The binder covers a mostly helical surface of TrpR YerC/YecD from Coriobacteriia: a short loop with the helices on either side of it, and a neighbouring stretch near the C-terminus. The binder is an antibody Fv, and what follows is a ranked series of its variants. Every structure and outcome here comes from prediction, not from measurement.

Target sequence: MTVAGEKNDELGRLLEALCSLETTEEARALLADLCTPREVEDLSQRLEVARMLAAGASYADVSRTTGASSTTVSRVSKCLNGEKGGYRMVLSRLGE

Starting design: VH: QVQLQESGPGLVKPSQTLSLTCSFSGFSLTFPSMAVGWIRQPSGKGLEWLAYILSSDFGYYNPSLKSRLTISKDTSKNQVSLKITSVTAADTAVYFCARIAFQSFDYWGQGTLVTVSS VL: DIQMTQSTSSLSASVGDRVTITCRASQRIDDLLAWYQQKPGKAVKLLIYYASYLQSGVPSRFSGSGSGTDYTLTISSLQQEDFATYFCQQRDDGTSTFGQGTKLEIK

Structure prediction before any mutation:
Amino acid sequence: MTVAGEKNDELGRLLEALCSLETTEEARALLADLCTPREVEDLSQRLEVARMLAAGASYADVSRTTGASSTTVSRVSKCLNGEKGGYRMVLSRLGE
Amino acid sequence: QVQLQESGPGLVKPSQTLSLTCSFSGFSLTFPSMAVGWIRQPSGKGLEWLAYILSSDFGYYNPSLKSRLTISKDTSKNQVSLKITSVTAADTAVYFCARIAFQSFDYWGQGTLVTVSS
Amino acid sequence: DIQMTQSTSSLSASVGDRVTITCRASQRIDDLLAWYQQKPGKAVKLLIYYASYLQSGVPSRFSGSGSGTDYTLTISSLQQEDFATYFCQQRDDGTSTFGQGTKLEIK
């Protein structure tokens, strides 16, 4: 008996595709095909929010600079400081 | 490797403006996930945060001192500067600069002593 | 402004002891708390960030815990090099505040 969710081939294939990327040109091409322009904008905004928060910017300054809602800023802050660590990991690598 | 070094006047007379410079290497303020700030410590006392500045030029100041503080940066020279106006003997301290990454001061300079004396 | 209180200003201990240092915030701070070590003549060193995460290069005998307003730094087996002053620090929406410090002295 196979438990649903443990055989999530679709998500696993997406993760493998993301990990195969080696250049910003490749990433641009994949995001352009996978995402609408609005979805790319939203992902970009969340990353910028995380960058500013990591540097210590206030919620007000983050919201004004990025255009993100207070709800978005708060959600990104929780993820930045949360258990999964995705923002922290990537932002550490990019700051090197 | 990340390094920060403070420089300052050593001695300043009351009512003058204290100017401090932090020179750093091993990172740049062109990357917006980092900031540089200033902390001071009077002899035998605790640490007091003063200000920090982001790559995007946002400056944040200790509210109790804000009217006397100005923080600025020169990204091309990897320098951050702090000015404190109208100094008194209460401003005598060791002054540290430090990098902020992920909301914490992860690398500090060795500090520079500034004495305010007639 | 949020006030950070380290109720113990000085603490004596021996090598091998388990040592606990406490820090209390005047209001809830969402675990945006760090611990620092200061020794005379040395650069201040970050030990713990976000209340419980160990900074790279810091020995595993150091740990942080707590939530809300009450936070703790623990040294599980004190070493000679751990005699120093320890500060907690919080960040709140564009501001930062340190506790008064706890000096850990050799008995």
């Amino acid at each position: 008996m196979t438990v649903a969710g443990e055989k999530n081939d679709e998500l696993g294939r997406l993760l493998e595709a993301l990990c195969s990327l080696e250049t910003t040109e490749e990433a641009r091409a994949l995001l352009a095909d996978l995402c609408t322009p609005r979805e790319v904008e939203d992902l970009s905004q969340r990353l910028e929010v995380a960058r500013m928060l990591a540097a210590g910017a206030s919620y007000a300054d983050v919201s004004r600079t990025t255009g993100a809602s207070s709800t978005t800023v708060s959600r990104v802050s929780k993820c930045l400081n949360g258990e999964k660590g995705g923002y922290r990991m990537v932002l550490s690598r990019l700051g090197e | 490797q990340v390094q920060l070094q403070e420089s300052g006047p050593g001695l300043v007379k009351p009512s003058q403006t204290l100017s401090l410079t932090c020179s750093f290497s091993g990172f740049s303020l062109t990357f917006p996930s980092m900031a540089v700030g200033w902390i001071r410590q009077p002899s035998g006392k605790g640490l007091e945060w003063l200000a920090y500045i982001l790559s995007s030029d946002f400056g944040y100041y200790n509210p109790s001192l804000k009217s006397r503080l100005t923080i600025s940066k020169d990204t091309s020279k990897n320098q951050v500067s702090l000015k404190i106006t109208s100094v008194t003997a209460a401003d005598t301290a060791v002054y540290f600069c430090a990098r902020i990454a992920f909301q914490s001061f992860d690398y500090w300079g060795q500090g520079t002593l500034v004495t305010v004396s007639s | 402004d949020i006030q950070m209180t380290q109720s113990t200003s000085s603490l004596s201990a021996s090598v091998g002891d388990r040592v606990t240092i406490t820090c209390r915030a005047s209001q809830r701070i969402d675990d945006l708390l760090a611990w620092y070590q200061q020794k005379p003549g040395k650069a201040v060193k970050l030990l713990i960030y976000y209340a419980s995460y160990l900074q790279s290069g810091v020995p595993s005998r150091f740990s942080g815990s707590g939530s809300g307003t009450d936070y703790t730094l623990t040294i599980s087996s004190l070493q000679q090099e751990d005699f120093a002053t320890y500060f907690c620090q919080q960040r709140d929406d564009g501001t930062s505040t340190f506790g008064q410090g706890t000096k850990l002295e050799i008995k």

Numbering runs sequentially along each chain, not by an antibody scheme. Binder residues are marked heavy or light, and unmarked residues belong to the target. Each candidate is made from and compared with the baseline, the best design so far, and its substitutions are kept only where stated.

Heavy L54 lies against target A55 and A57, while light D93 touches S58 and hydrogen-bonds to the Y59 backbone. Is heavy L54T + light D93Y likely to hurt the interaction?

Yes, it is predicted to hurt badly, and the binder can no longer be placed reliably. Lost nonpolar contact or a lost hydrogen bond could be responsible.

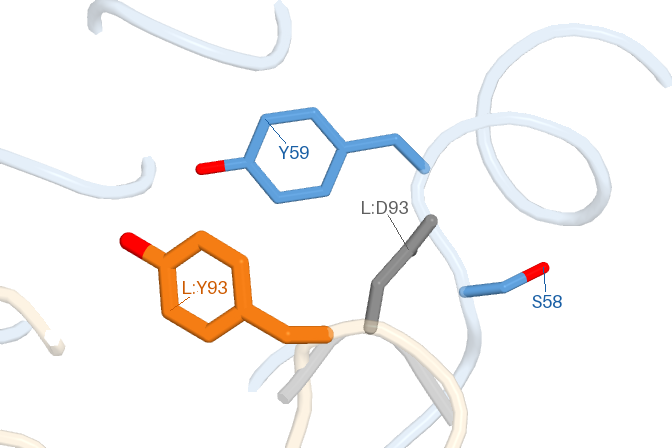
Light D93Y is overlaid on the earlier pose near S58 and Y59, with the old side chain gray, the new one orange and target residues blue. The close-ups each come from a single predicted structure, whose polar contacts are dashed; some don't hold up in repeat predictions, and the text doesn't count them.

Heavy Y60 rests on A57 and S58 and hydrogen-bonds to D61 and the S58 backbone, while light L32 grazes N81. Is heavy Y60L + light L32G expected to increase affinity?

No; a large decrease is expected, with no dependable binding arrangement. Leucine cannot make the tyrosine's hydrogen bonds, a plausible cause, though the glycine may contribute.

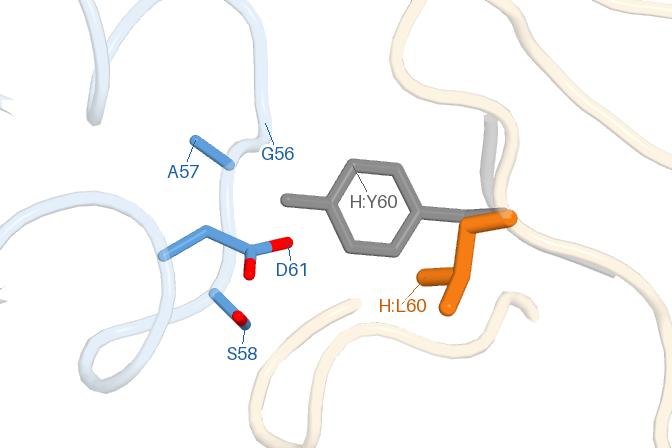
Heavy Y60L is overlaid on the earlier pose beside A57, S58 and D61.

Heavy F31 contacts L94 and G95, and heavy M34 brushes A55 and G95. Is heavy F31N + M34L a weaker or stronger partner?

Much stronger, by prediction, and it becomes the baseline. Heavy N31 only grazes G95, and heavy L34 only A55. These slight contacts do not explain the gain, and neither substitution can be credited alone.

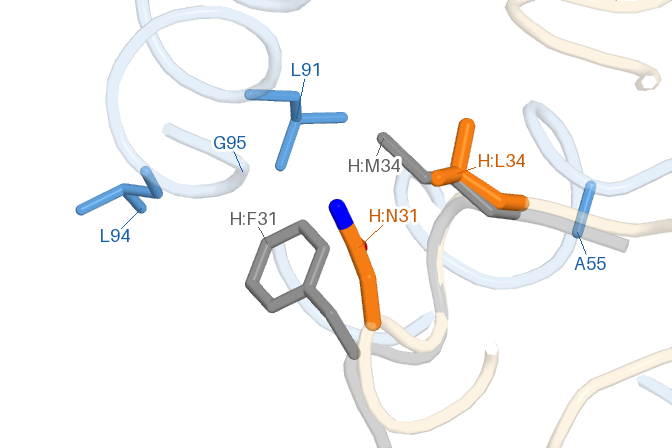
Heavy F31N + M34L is shown with A55, L94 and G95.

Heavy L34 skims A55, and light Y49, in the framework, leans on R88. Does heavy L34K + light Y49Q make a weaker binder?

Not weaker, just about equivalent in the prediction. The lysine brushes A55 and G95, and the glutamine makes no lasting contact. Nearby contacts are both lost and gained, perhaps balancing out.

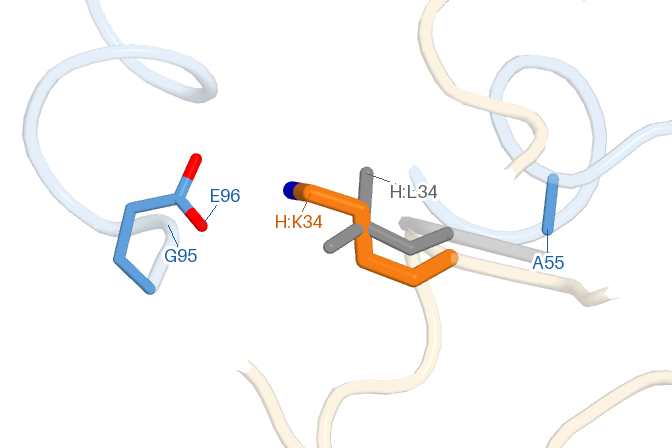
Heavy L34K is shown with A55, G95 and E96.

Heavy F102 sits among A54, L80, R88 and L91, bonding backbone to backbone with A54, while light Y50 touches N81. How does heavy F102R + light Y50V affect affinity?

Predicted affinity falls steeply, and the binder's placement becomes uncertain. A charged side chain probably suits this largely nonpolar pocket poorly, though the valine's share is unknown.

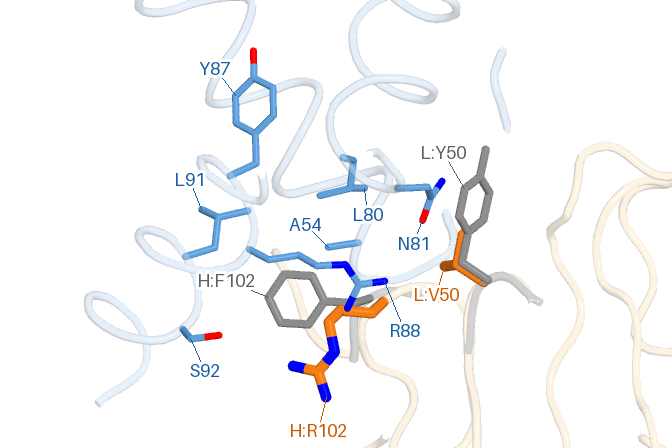
Heavy F102R + light Y50V is overlaid on the earlier pose near A54, L80, N81, R88 and L91.

With heavy N31 grazing G95 and heavy F102 in that pocket, is heavy N31T + F102V likely to hurt the interaction?

Yes, severe harm is predicted, and no trustworthy complex emerges. Valine is nonpolar but may be too short to reach the target's leucines; the threonine's effect cannot be separated.

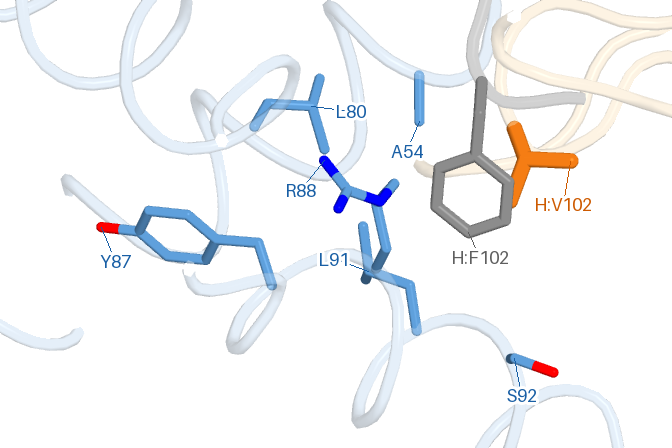
Heavy F102V is shown with A54, L80, R88 and L91.

Is heavy Y60N alone, replacing the tyrosine that meets A57, S58 and D61, expected to increase affinity?

No; a large decrease is expected, and the binder finds no convincing position. This isolates the tyrosine's importance. Asparagine can form hydrogen bonds, but probably lacks the necessary reach and broad packing face.

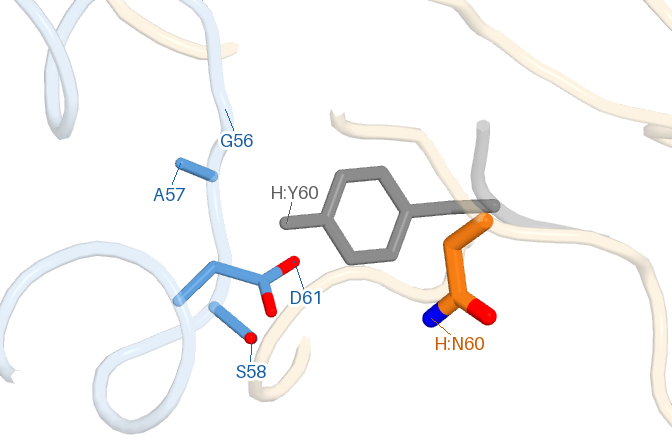
Heavy Y60N is shown with A57, S58 and D61.

Heavy L34 and light L32 just reach A55 and N81, respectively. Is heavy L34Y + light L32N a weaker or stronger partner?

Weaker, the prediction says. The tyrosine skims A55 and G95, while the asparagine has no stable contact. Such marginal differences leave the decline unexplained.

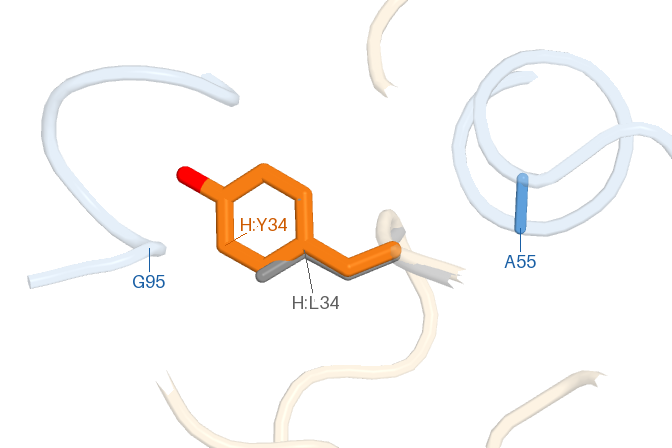
Heavy L34Y is shown with A55 and G95.

Heavy Q103 hydrogen-bonds to N81 and, backbone to backbone, to A54, while light D92 has no consistent contact. Does heavy Q103A + light D92Y weaken binding?

No, predicted binding is stronger, and both substitutions join the baseline. Heavy A103 keeps the backbone bond, and light Y92 settles against Y59. Light D30 and light Y53 gain hydrogen bonds to N81, and light Y50 replaces light Y49 against R88. The new aromatic contact, extra room near N81, or both may help.

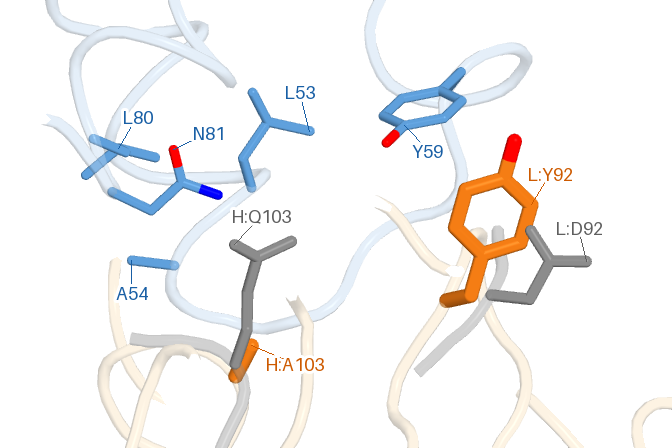
Heavy Q103A + light D92Y is shown with A54, Y59 and N81.

Heavy A103 holds A54 through its backbone alone. What does heavy A103Y do to affinity?

Computed affinity drops sharply. The tyrosine reaches L53, L80 and N81 and hydrogen-bonds to S77, but heavy I100 loses A55, light D30 loses N81, and light Y50 cedes R88 to light Y49. The ring may win its own contacts by displacing its neighbours.

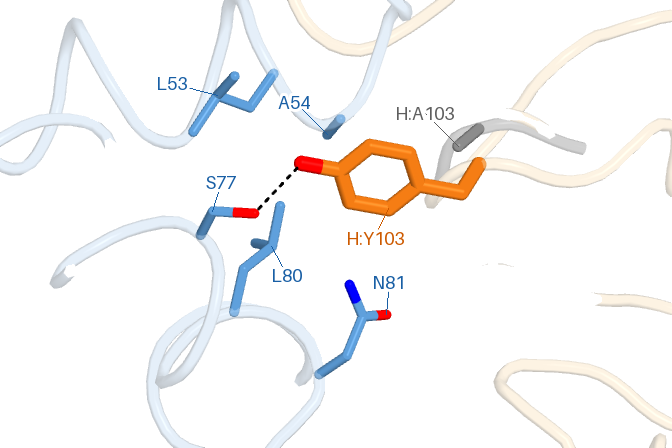
Heavy A103Y is shown with L53, S77, L80 and N81.

Heavy F58 lies against M52 and D61. Is heavy F58Y likely to hurt the interaction?

No, the predicted interaction stays about the same. Tyrosine keeps both contacts and adds a hydrogen bond to T65, which may only repay the cost of taking its hydroxyl out of water.

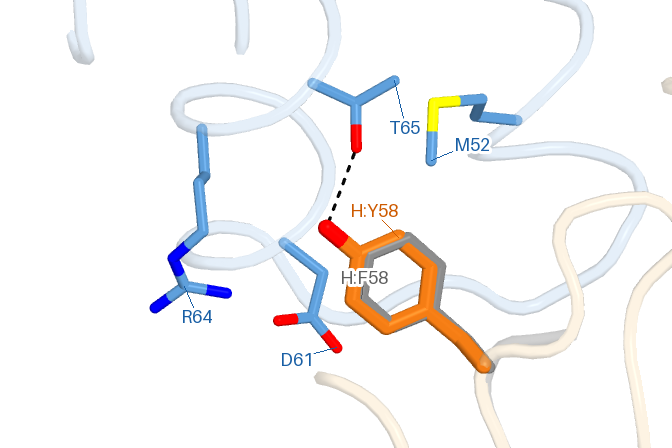
Heavy F58Y is shown with M52, D61 and T65.

Heavy F102 contacts A54, L80, R88 and L91, while light D93 touches Y59 and bonds to its backbone. Is heavy F102M + light D93L expected to increase affinity?

No; a large decrease is expected. Methionine keeps A54 and R88 but misses both target leucines. Light L93 touches Y59 without the hydrogen bond, and light Y92 loses Y59. Damage at either site could explain the result.

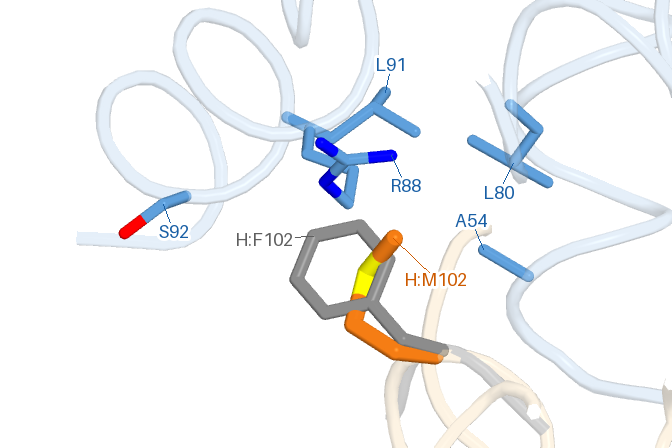
Heavy F102M is shown with A54, L80, R88 and L91.

Heavy Y60 spans A57, S58 and D61, and heavy A101 brushes A54. Is heavy Y60M + A101F a weaker or stronger partner?

Far weaker, as modelled, with no reliable placement. Losing the tyrosine's ring and hydroxyl fits the earlier results there, although the phenylalanine's bulk could also interfere.

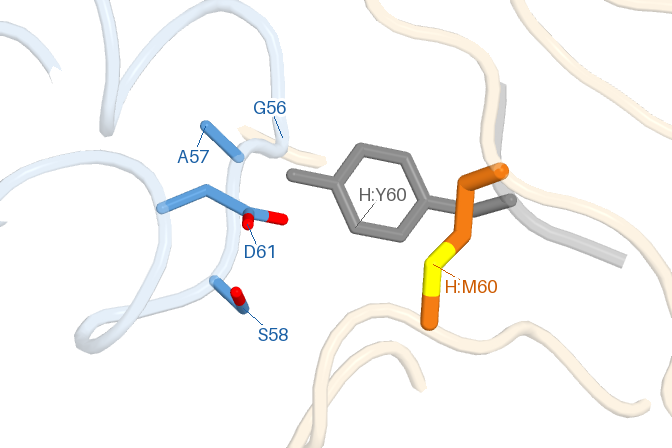
Heavy Y60M is shown with A57, S58 and D61.

Does heavy F58I, replacing the ring beside M52 and D61, make a weaker binder?

Not weaker; it is predicted to be stronger, and becomes the baseline. Isoleucine keeps D61 and gives up M52, so contacts alone do not explain the gain. A compact side chain may fit here more easily than either aromatic ring.

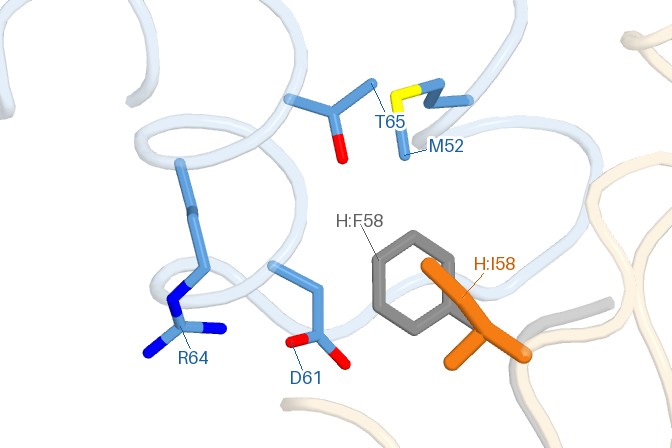
Heavy F58I is shown with M52, D61 and T65.

Light Y50 contacts L80, N81 and R88. Light Y53 rests on N81 and R88, hydrogen-bonding to R88 and the backbones of N81 and G82. How does light Y50K + Y53F affect affinity?

Predicted affinity decreases. Lysine retains only N81, phenylalanine touches N81 and G82 without hydrogen bonds, and light D30 loses its bond to N81. Both reduced packing and the missing hydroxyl are plausible causes.

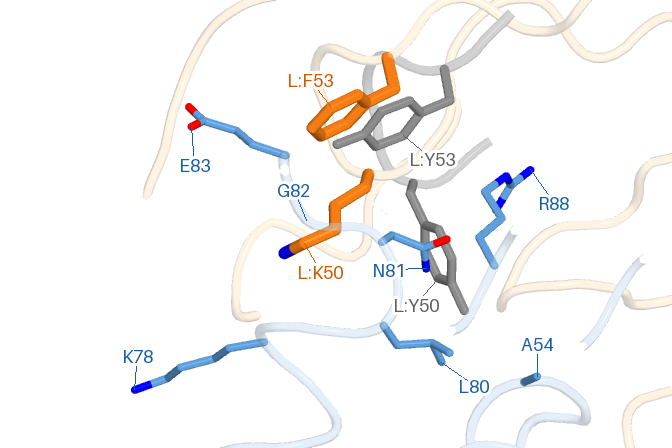
Light Y50K + Y53F is shown with L80, N81, G82 and R88.

Light D31 only grazes N81. Is light D31N likely to hurt the interaction?

No, it is predicted to stay much the same. The asparagine makes no persistent contact, suggesting that the charge at this edge matters little.

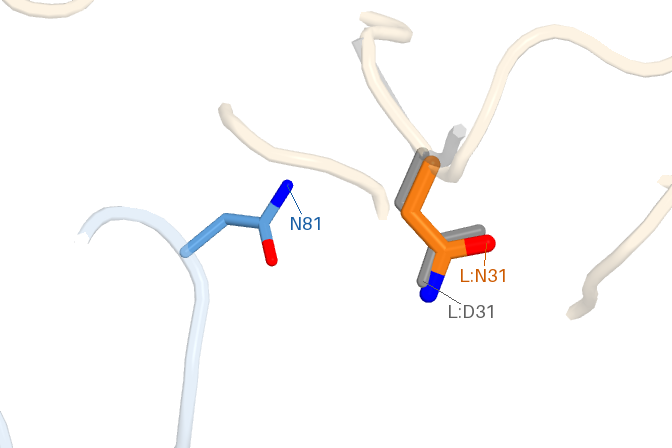
Light D31N is shown with N81.

Heavy N31 makes glancing contact with R51, L94 and G95. Is heavy N31I expected to increase affinity?

No; little change is expected, and the baseline stands. Isoleucine rests against G95, but this peripheral position seems to accept either a polar or a nonpolar side chain of this size.

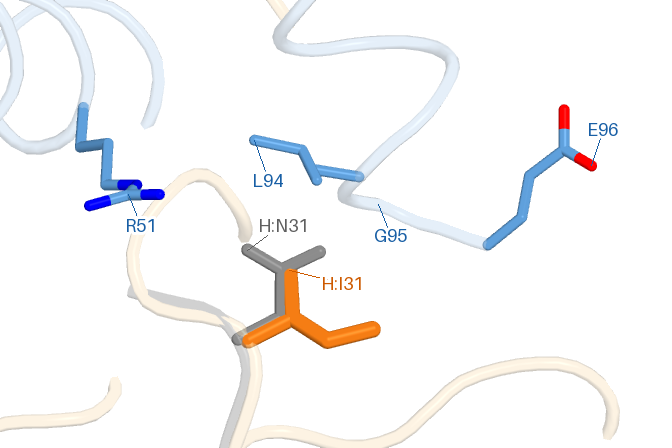
Heavy N31I is shown with R51, L94 and G95.

The best design overall carries heavy F31N + M34L + F58I + Q103A and light D92Y. It ranks far above the start, with a confidently predicted interface.

Final design: VH: QVQLQESGPGLVKPSQTLSLTCSFSGFSLTNPSLAVGWIRQPSGKGLEWLAYILSSDIGYYNPSLKSRLTISKDTSKNQVSLKITSVTAADTAVYFCARIAFASFDYWGQGTLVTVSS VL: DIQMTQSTSSLSASVGDRVTITCRASQRIDDLLAWYQQKPGKAVKLLIYYASYLQSGVPSRFSGSGSGTDYTLTISSLQQEDFATYFCQQRYDGTSTFGQGTKLEIK

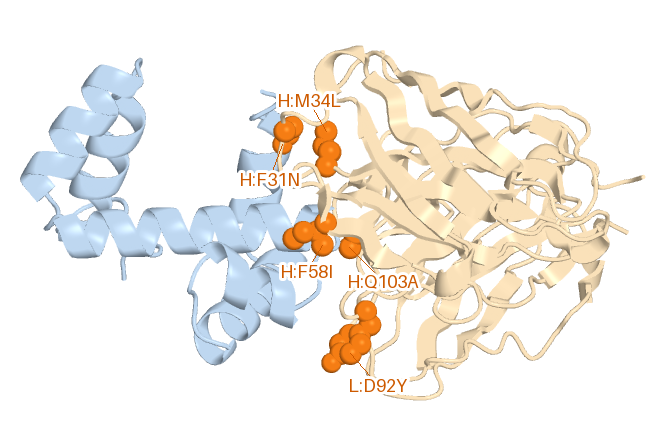
The final complex shows the target in pale blue and the binder in pale orange, with side chains that differ from the start as orange spheres.

What does this target want from a binder?

The predictions favor two aromatic anchors: tyrosine at heavy 60, hydrogen-bonding to S58 and D61, and phenylalanine at heavy 102, reaching L80 and L91. Every candidate replacing either fares far worse, although heavy 102 is never changed alone. Between them, heavy S33, heavy Y52, heavy F102 and heavy A103 hydrogen-bond to the target backbone from A54 to G56, with heavy L54 adding nonpolar contact.

On the light chain, the predictions favor tyrosines at light 50 and 53 around N81 and R88, and light Y92 with light D93 at Y59, all on evidence from paired substitutions. They also favor isoleucine over a ring at heavy 58 and a small residue at heavy 103, while heavy 31 and light 31 allow some variety. They argue against shrinking or charging the anchors, removing hydrogen bonds to the target backbone, and adding bulk that gains local contacts at its neighbours' expense.